Biochemist: How does a nanobody grip a surface where clustered aspartates lie beside exposed hydrophobic side chains and polar loops? That is the problem posed by this nucleotidyltransferase domain-containing protein from Bacillota.

The target sequence is: MKFGISGDTLSIIISTLREFAEIKKASVFGSRALGNYKNGSDIDLVVFGPEVTTEIINLLSIKLNEELSLPYYFDVIHYETLDSKELKEHVDTFAKGFYP

The starting nanobody is: EVQLLESGGGEVQPGGSLRLSCAASGFTSGKIISDWYRQAPGKQREWVSVIFDPGATAYAESVKGRFTISRDNAKNTLYLQMSSLRAEDTAVYYCVRIVLIREVYVITGSSYWGQGTLVTVKP

Modelled complex:
């Protein structure tokens, strides 16, 4: 298990991310990146790519949260459009890359 | 209206302890990331500690082992327990709350800062 996520689930997440050419990288952040998460914690994903749009985030989120029947709930944010300096700093410091 | 109010600062001898509190009000529900920052006179503001929902923590190397961040969700209050205080810990301490709000599938993050509480460690 990585980030408290099964290898099978992680492979599905990676395959899903690969469907979107605009997504260049992805990381896990939050409690799962730090290693002390609780059961039922959301999976916090950061996606990177200057061409990622709100529509791409919506489509990715629908796939992860509704279509693929994964046993997790996903929060997906786009790094390049974050407004909070403090949130960007936390991603820079603590997020753990897993994609490509 | 969204407010963060720090308290618990004051003067302390080297090696002493203080507990800072940060009461939050006016926030809507959302995933919370809570931090302490500090700014010593004449220096840039520096990060001290973070607590992520549901409870993961991290610390700046300069305070690791001496400071403990915690929270009381029922009181909507963030704490920083400081021990083994040193002169270089003298600073204004700020609590910060980052609120992640989901609107359907889009996540936004907003940062809110308190006004600070002064900690002075006497030489």
């Amino acid at each position: 298990m990585k980030f408290g996520i099964s290898g099978d689930t992680l492979s599905i997440i990676i395959s899903t991310l690969r469907e979107f050419a605009e997504i260049k990288k992805a990381s896990v952040f939050g409690s799962r990146a730090l290693g002390n998460y609780k059961n039922g914690s959301d999976i916090d994903l950061v996606v990177f790519g200057p061409e990622v749009t709100t529509e791409i985030i919506n489509l990715l989120s629908i796939k992860l949260n509704e279509e693929l029947s994964l046993p997790y709930y996903f929060d997906v944010i786009h790094y390049e459009t974050l407004d909070s300096k403090e949130l960007k700093e936390h991603v820079d410091t603590f997020a753990k890359g897993f994609y490509p | 209206e969204v407010q963060l109010l720090e308290s618990g600062g004051g003067e302390v001898q080297p090696g002493g302890s203080l507990r800072l509190s940060c009461a939050a009000s006016g926030f809507t529900s959302g995933k919370i990331i809570s931090d302490w920052y500090r700014q010593a006179p004449g220096k840039q503001r520096e990060w001290v500690s973070v607590i992520f929902d549901p409870g993961a923590t991290a610390y700046a190397e300069s305070v690791k082992g001496r400071f403990t961040i915690s929270r009381d969700n029922a009181k909507n209050t963030l704490y920083l327990q400081m021990s083994s205080l040193r002169a270089e810990d003298t600073a204004v301490y700020y609590c910060v709350r980052i609120v992640l709000i989901r609107e359907v599938y889009v996540i936004t993050g907003s940062s809110y800062w308190g006004q600070g509480t002064l900690v002075t460690v006497k030489p």

Structural biologist: It has to cover nonpolar surface while supplying partners for the polar groups it takes out of water. At the start, binder K31 and R102 meet the aspartates, I98 and L100 lie against target L87, and W47 and V50 cover target F94. Numbering is sequential along each chain and follows no antibody scheme. All structures here are modeled, so every effect on binding is a prediction too.

Biochemist: What does K31R do in the binder's CDR1?

Structural biologist: Predicted binding is unchanged. The lysine forms salt bridges with target D42, D44 and D75. Arginine keeps D44 and D75 but loses D42, while binder I33 gains contact with target F29. Either cation seems to suit this acidic cluster, and the starting sequence remains the working design.

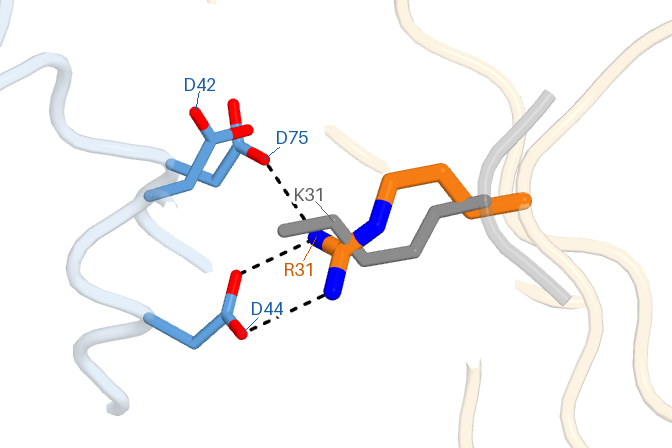
K31R beside target D42, D44 and D75, with the old side chain gray, the new one orange and target residues blue. Throughout, dashed lines are the polar contacts of just the one model drawn; the text follows the consensus of the predictions, so the two can differ.

Biochemist: And V106I, in CDR3?

Structural biologist: The calculation has no real preference. Valine rests against target T54, and the longer isoleucine also reaches I57. That added contact brings no evident benefit, so valine stays.

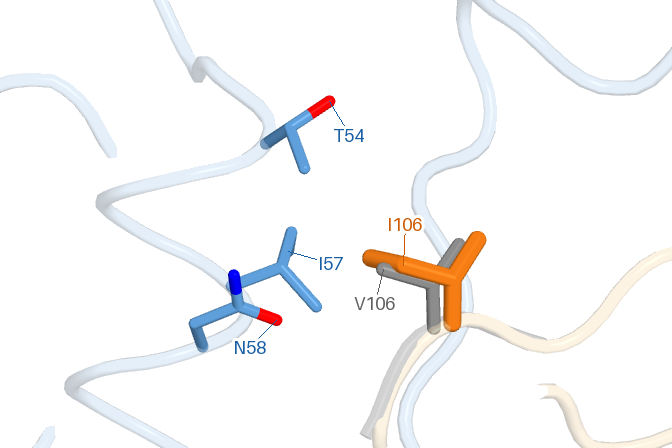
V106I with target T54, I57 and N58.

Biochemist: What about adding a hydroxyl in CDR2 with F52Y?

Structural biologist: It leaves predicted binding about the same. Both rings lie against target G30 and L34. Tyrosine adds a hydrogen bond to target H90, and binder L100 picks up target F29. The new bond may only repay the cost of taking the hydroxyl out of water. F52 is retained.

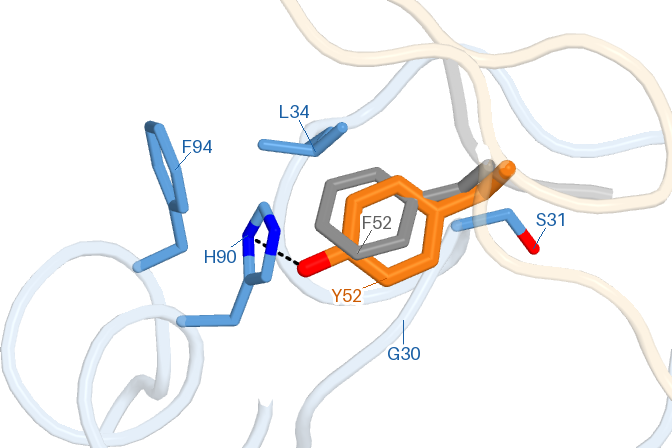
F52Y among target G30, S31, L34, H90 and F94.

Biochemist: How does G55N fare in the same loop?

Structural biologist: It is neutral in the calculation and is not kept. Asparagine, like glycine, only grazes target N36. Elsewhere, binder D35 loses its hydrogen bond to target H90, without an apparent net cost.

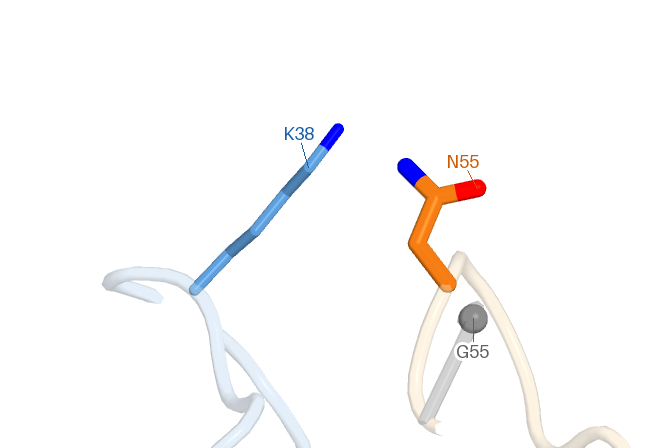
G55N near target K38.

Biochemist: What happens with L100S in CDR3?

Structural biologist: Predicted binding is reduced. Leucine sits against target L87, whereas the small, polar serine hardly reaches it. The likely cost is the loss of a hydrophobic pairing that shields both leucines from water. The working design keeps L100.

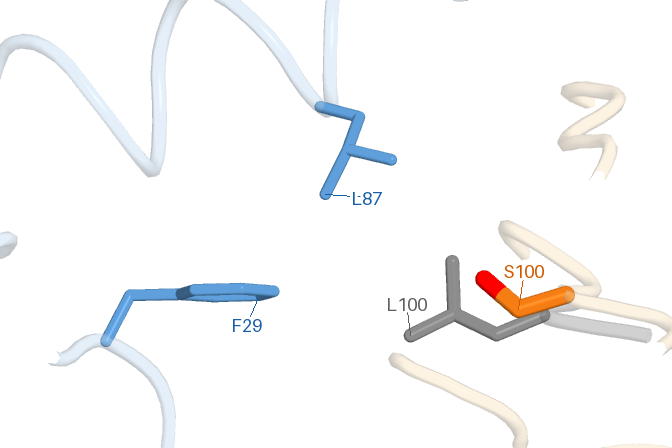
L100S with target F29 and L87.

Biochemist: And V106N, back at binder position 106?

Structural biologist: Predicted binding holds steady. Valine's packing against target T54 gives way to glancing contact with T54 and N58. With isoleucine and asparagine both tolerated, hydrophobic contact seems to matter little here. Valine remains.

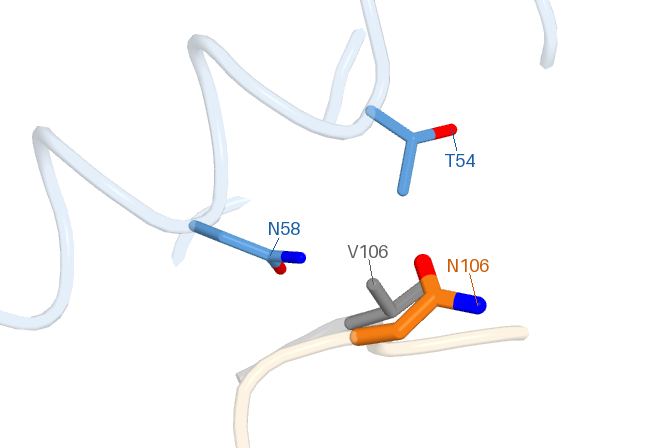
V106N beside target T54 and N58.

Biochemist: What comes of removing a CDR3 side chain with V104G?

Structural biologist: This design is favored by the calculation. Neither valine nor glycine makes a lasting contact with the target, and binder P54 loses its packing against target K38, so the contacts do not explain the gain. Glycine might let the loop bend more comfortably, but that is conjecture. V104G enters the working design.

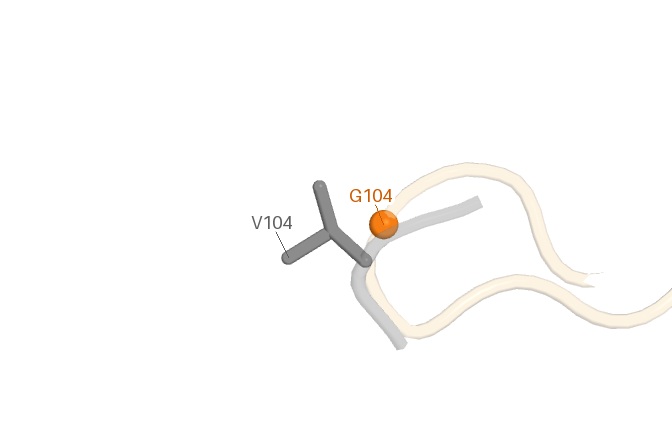
V104G, with no target residue close enough to be drawn.

Biochemist: How about D53E in CDR2?

Structural biologist: Against the new working design, predicted binding is unchanged. Aspartate only brushes target S31, while the longer glutamate lies against it and forms a hydrogen bond. Immobilizing a more flexible side chain may offset that gain. D53 stays.

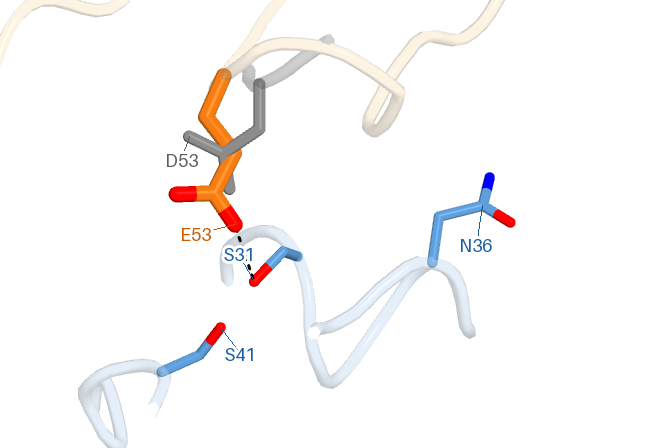
D53E with target S31, N36 and S41.

Biochemist: And its neighbor, P54D?

Structural biologist: Predicted binding is improved. In the working design, proline has no stable partner, whereas aspartate hydrogen-bonds to target S31 and S41. Binder T57 also gains a backbone hydrogen bond to target N36, and binder A58 settles against target L34. A carboxylate is a good acceptor for serine hydroxyls, and removing the proline ring may help the loop adjust, though this mutation cannot separate the effects. The working design now carries V104G+P54D.

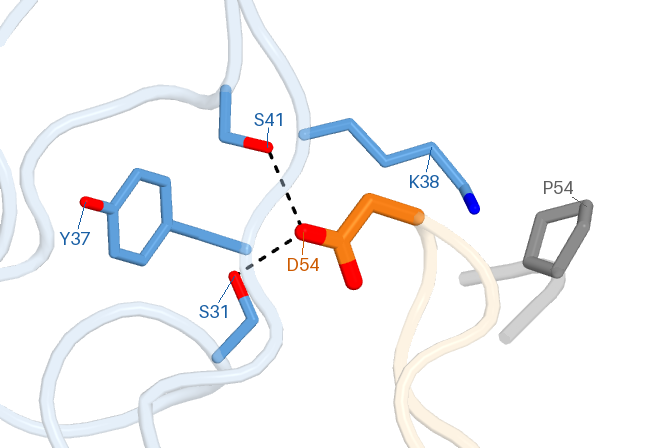
P54D, with the old binder laid onto the new pose, beside target S31, Y37, K38 and S41.

Biochemist: What does R102I do in CDR3?

Structural biologist: It makes little difference to predicted binding. Arginine packs against target Y73, hydrogen-bonds to it and forms a salt bridge with D75. Isoleucine retains only a faint contact with D75. The contacts do not explain why that loss is tolerated, and the mutation is not adopted.

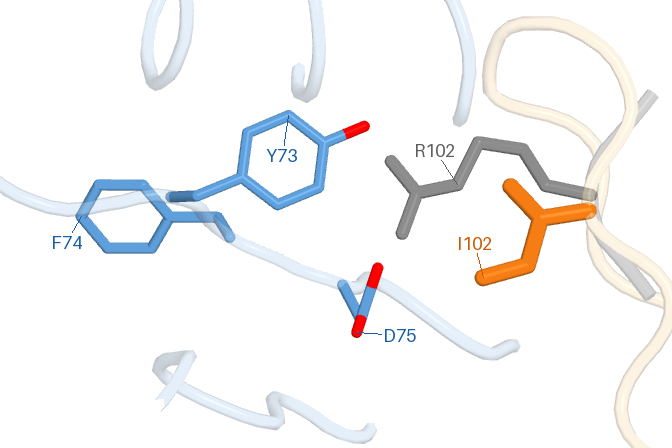
R102I with target Y73, F74 and D75.

Biochemist: And the unbranched alternative, R102M?

Structural biologist: Again the prediction is level. Methionine just skims target Y73 and D75, with no salt bridge. Both uncharged replacements suggest that the charge at binder position 102 is dispensable, although arginine stays in the working design.

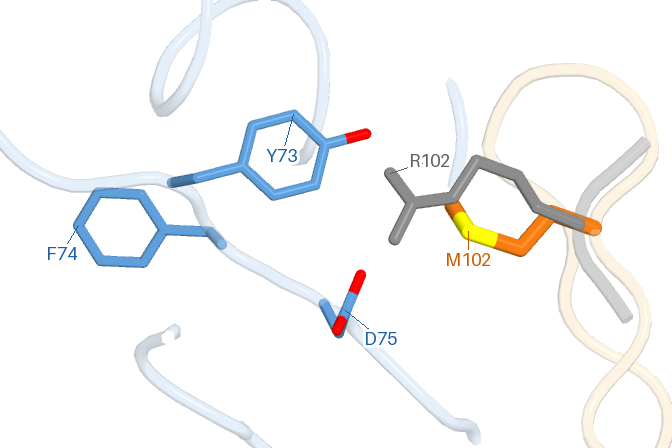
R102M beside target Y73, F74 and D75.

Biochemist: What is the result of A56L in CDR2?

Structural biologist: The calculation disfavors it. Alanine fits against target S31 and N36. Leucine adds target L34, and binder L100 gains packing against target L87. However, binder D54 loses its hydrogen bond to target S41, binder T57 its backbone bond to target N36, and binder A58 its contact with target L34. All of those arrived with P54D, so the bulkier side chain probably disturbs that arrangement of the loop. Alanine is kept.

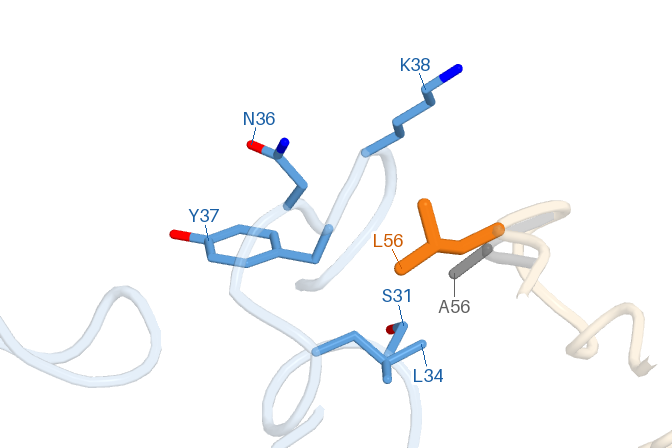
A56L among target S31, L34, N36, Y37 and K38.

Biochemist: And T57Y, one residue along?

Structural biologist: No shift in binding is predicted. Threonine and tyrosine both make the backbone hydrogen bond to target N36, which plausibly explains why the side chain matters so little. T57 remains.

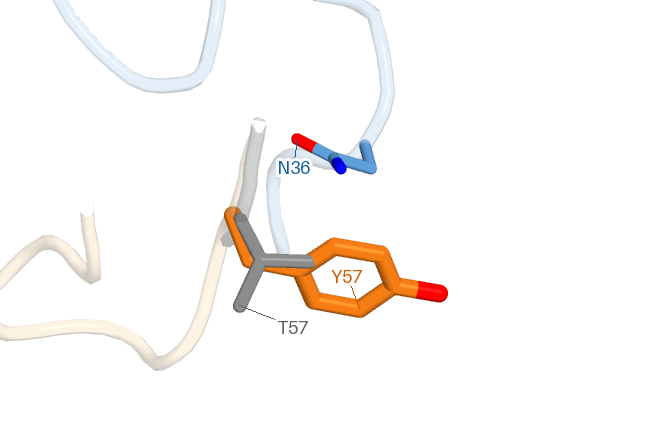
T57Y beside target N36.

Biochemist: How does G109S in CDR3 compare?

Structural biologist: It improves predicted binding. Glycine scarcely meets target D83 and S84, but serine hydrogen-bonds to their backbone. A small hydroxyl group seems well suited to the exposed peptide groups of that loop. Binder R102 also gains a salt bridge to target D42, so the benefit may not be wholly local. G109S joins V104G+P54D in the working design.

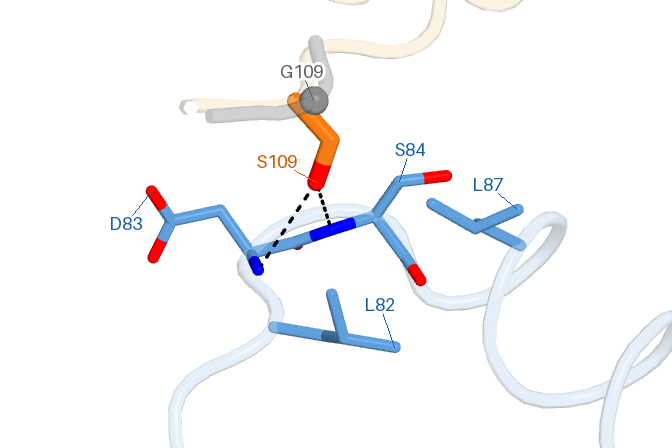
G109S with target L82, D83, S84 and L87.

Biochemist: What about I33V in CDR1?

Structural biologist: The two designs come out about even in the calculation. Isoleucine lightly touches target L87 and H90, and valine grazes only H90. There seems to be little packing to lose, and I33 stays.

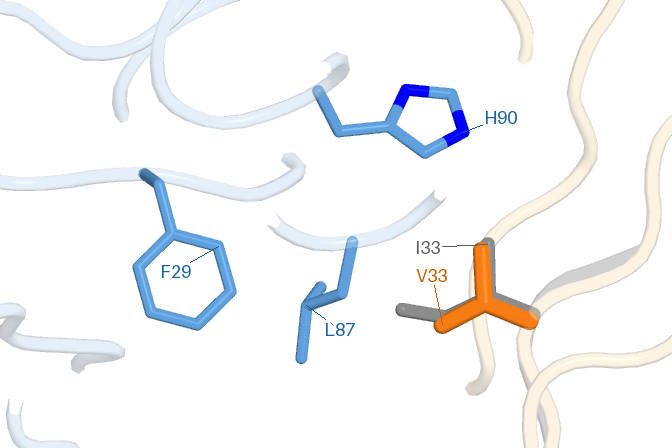
I33V near target F29, L87 and H90.

Biochemist: What if CDR3 swaps one cation for another, with R102K?

Structural biologist: Predicted binding is unchanged. Arginine now forms salt bridges with target D42 and D75, and lysine keeps only D75. This fits the position's earlier tolerance and suggests that the D42 bridge is not the main benefit of G109S. Arginine is retained.

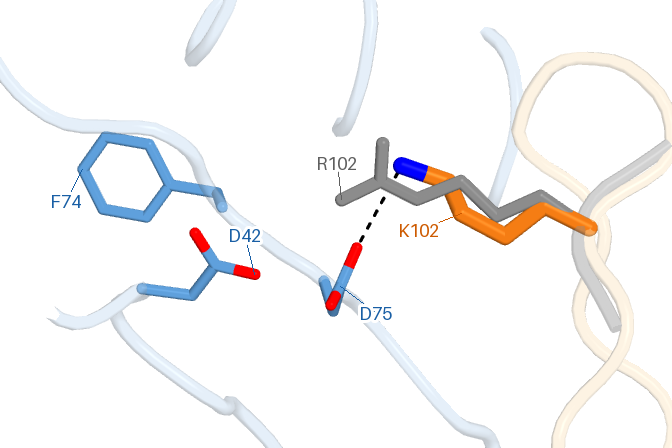
R102K with target D42, F74 and D75.

Biochemist: And Y105W, also in CDR3?

Structural biologist: It is neither favored nor disfavored by the calculation. Tyrosine lies along target helix residues S61, I62, N65 and E66, and hydrogen-bonds to E66. Tryptophan extends the packing to target N58 but gives up that bond, while binder R102 loses its bridge to target D42. The gains and losses may cancel, and Y105 stays.

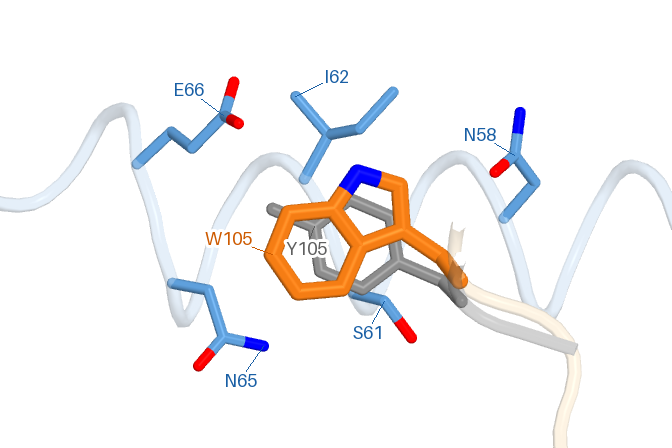
Y105W along target N58, S61, I62, N65 and E66.

Biochemist: Which design is best overall?

Structural biologist: The one carrying P54D+V104G+G109S. Its predicted binding is greatly improved over the start, and its interface is modeled with confidence.

Its sequence is: EVQLLESGGGEVQPGGSLRLSCAASGFTSGKIISDWYRQAPGKQREWVSVIFDDGATAYAESVKGRFTISRDNAKNTLYLQMSSLRAEDTAVYYCVRIVLIREGYVITSSSYWGQGTLVTVKP

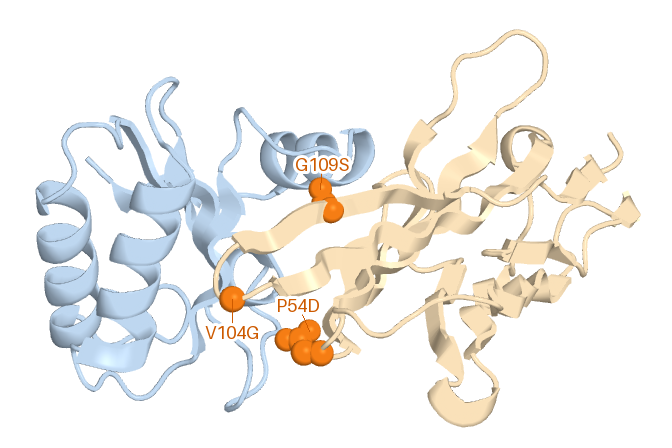
The whole final complex, with the target pale blue, the binder pale orange and the side chains that differ from the start as orange spheres.

Biochemist: So what does this target want from a binder?

Structural biologist: The predictions favor short polar side chains that hydrogen-bond to its loops: aspartate at binder position 54 for target S31 and S41, and serine at 109 for the backbone of target D83 and S84. They also favor a hydrophobic leucine at binder position 100 against target L87, a small alanine at 56 and, for unclear reasons, glycine at 104.

Around these, the model places binder K31 in the aspartate cluster, where arginine also serves, and aromatic rings at binder positions 52 and 105 against target L34 and the helix bearing I62, respectively. The binder's framework takes part too, with Y37 and W113 at target E86 and W47 at target H90 and F94, though no mutation tests those contacts.

The changes to avoid, by these predictions, are a small polar residue at binder position 100 and extra bulk at 56. Binder positions 57, 102 and 106 accept quite different side chains, and added contact alone is often neutral. The calculation favors giving the target's loops hydrogen-bonding partners while preserving the hydrophobic packing and the close fit of CDR2.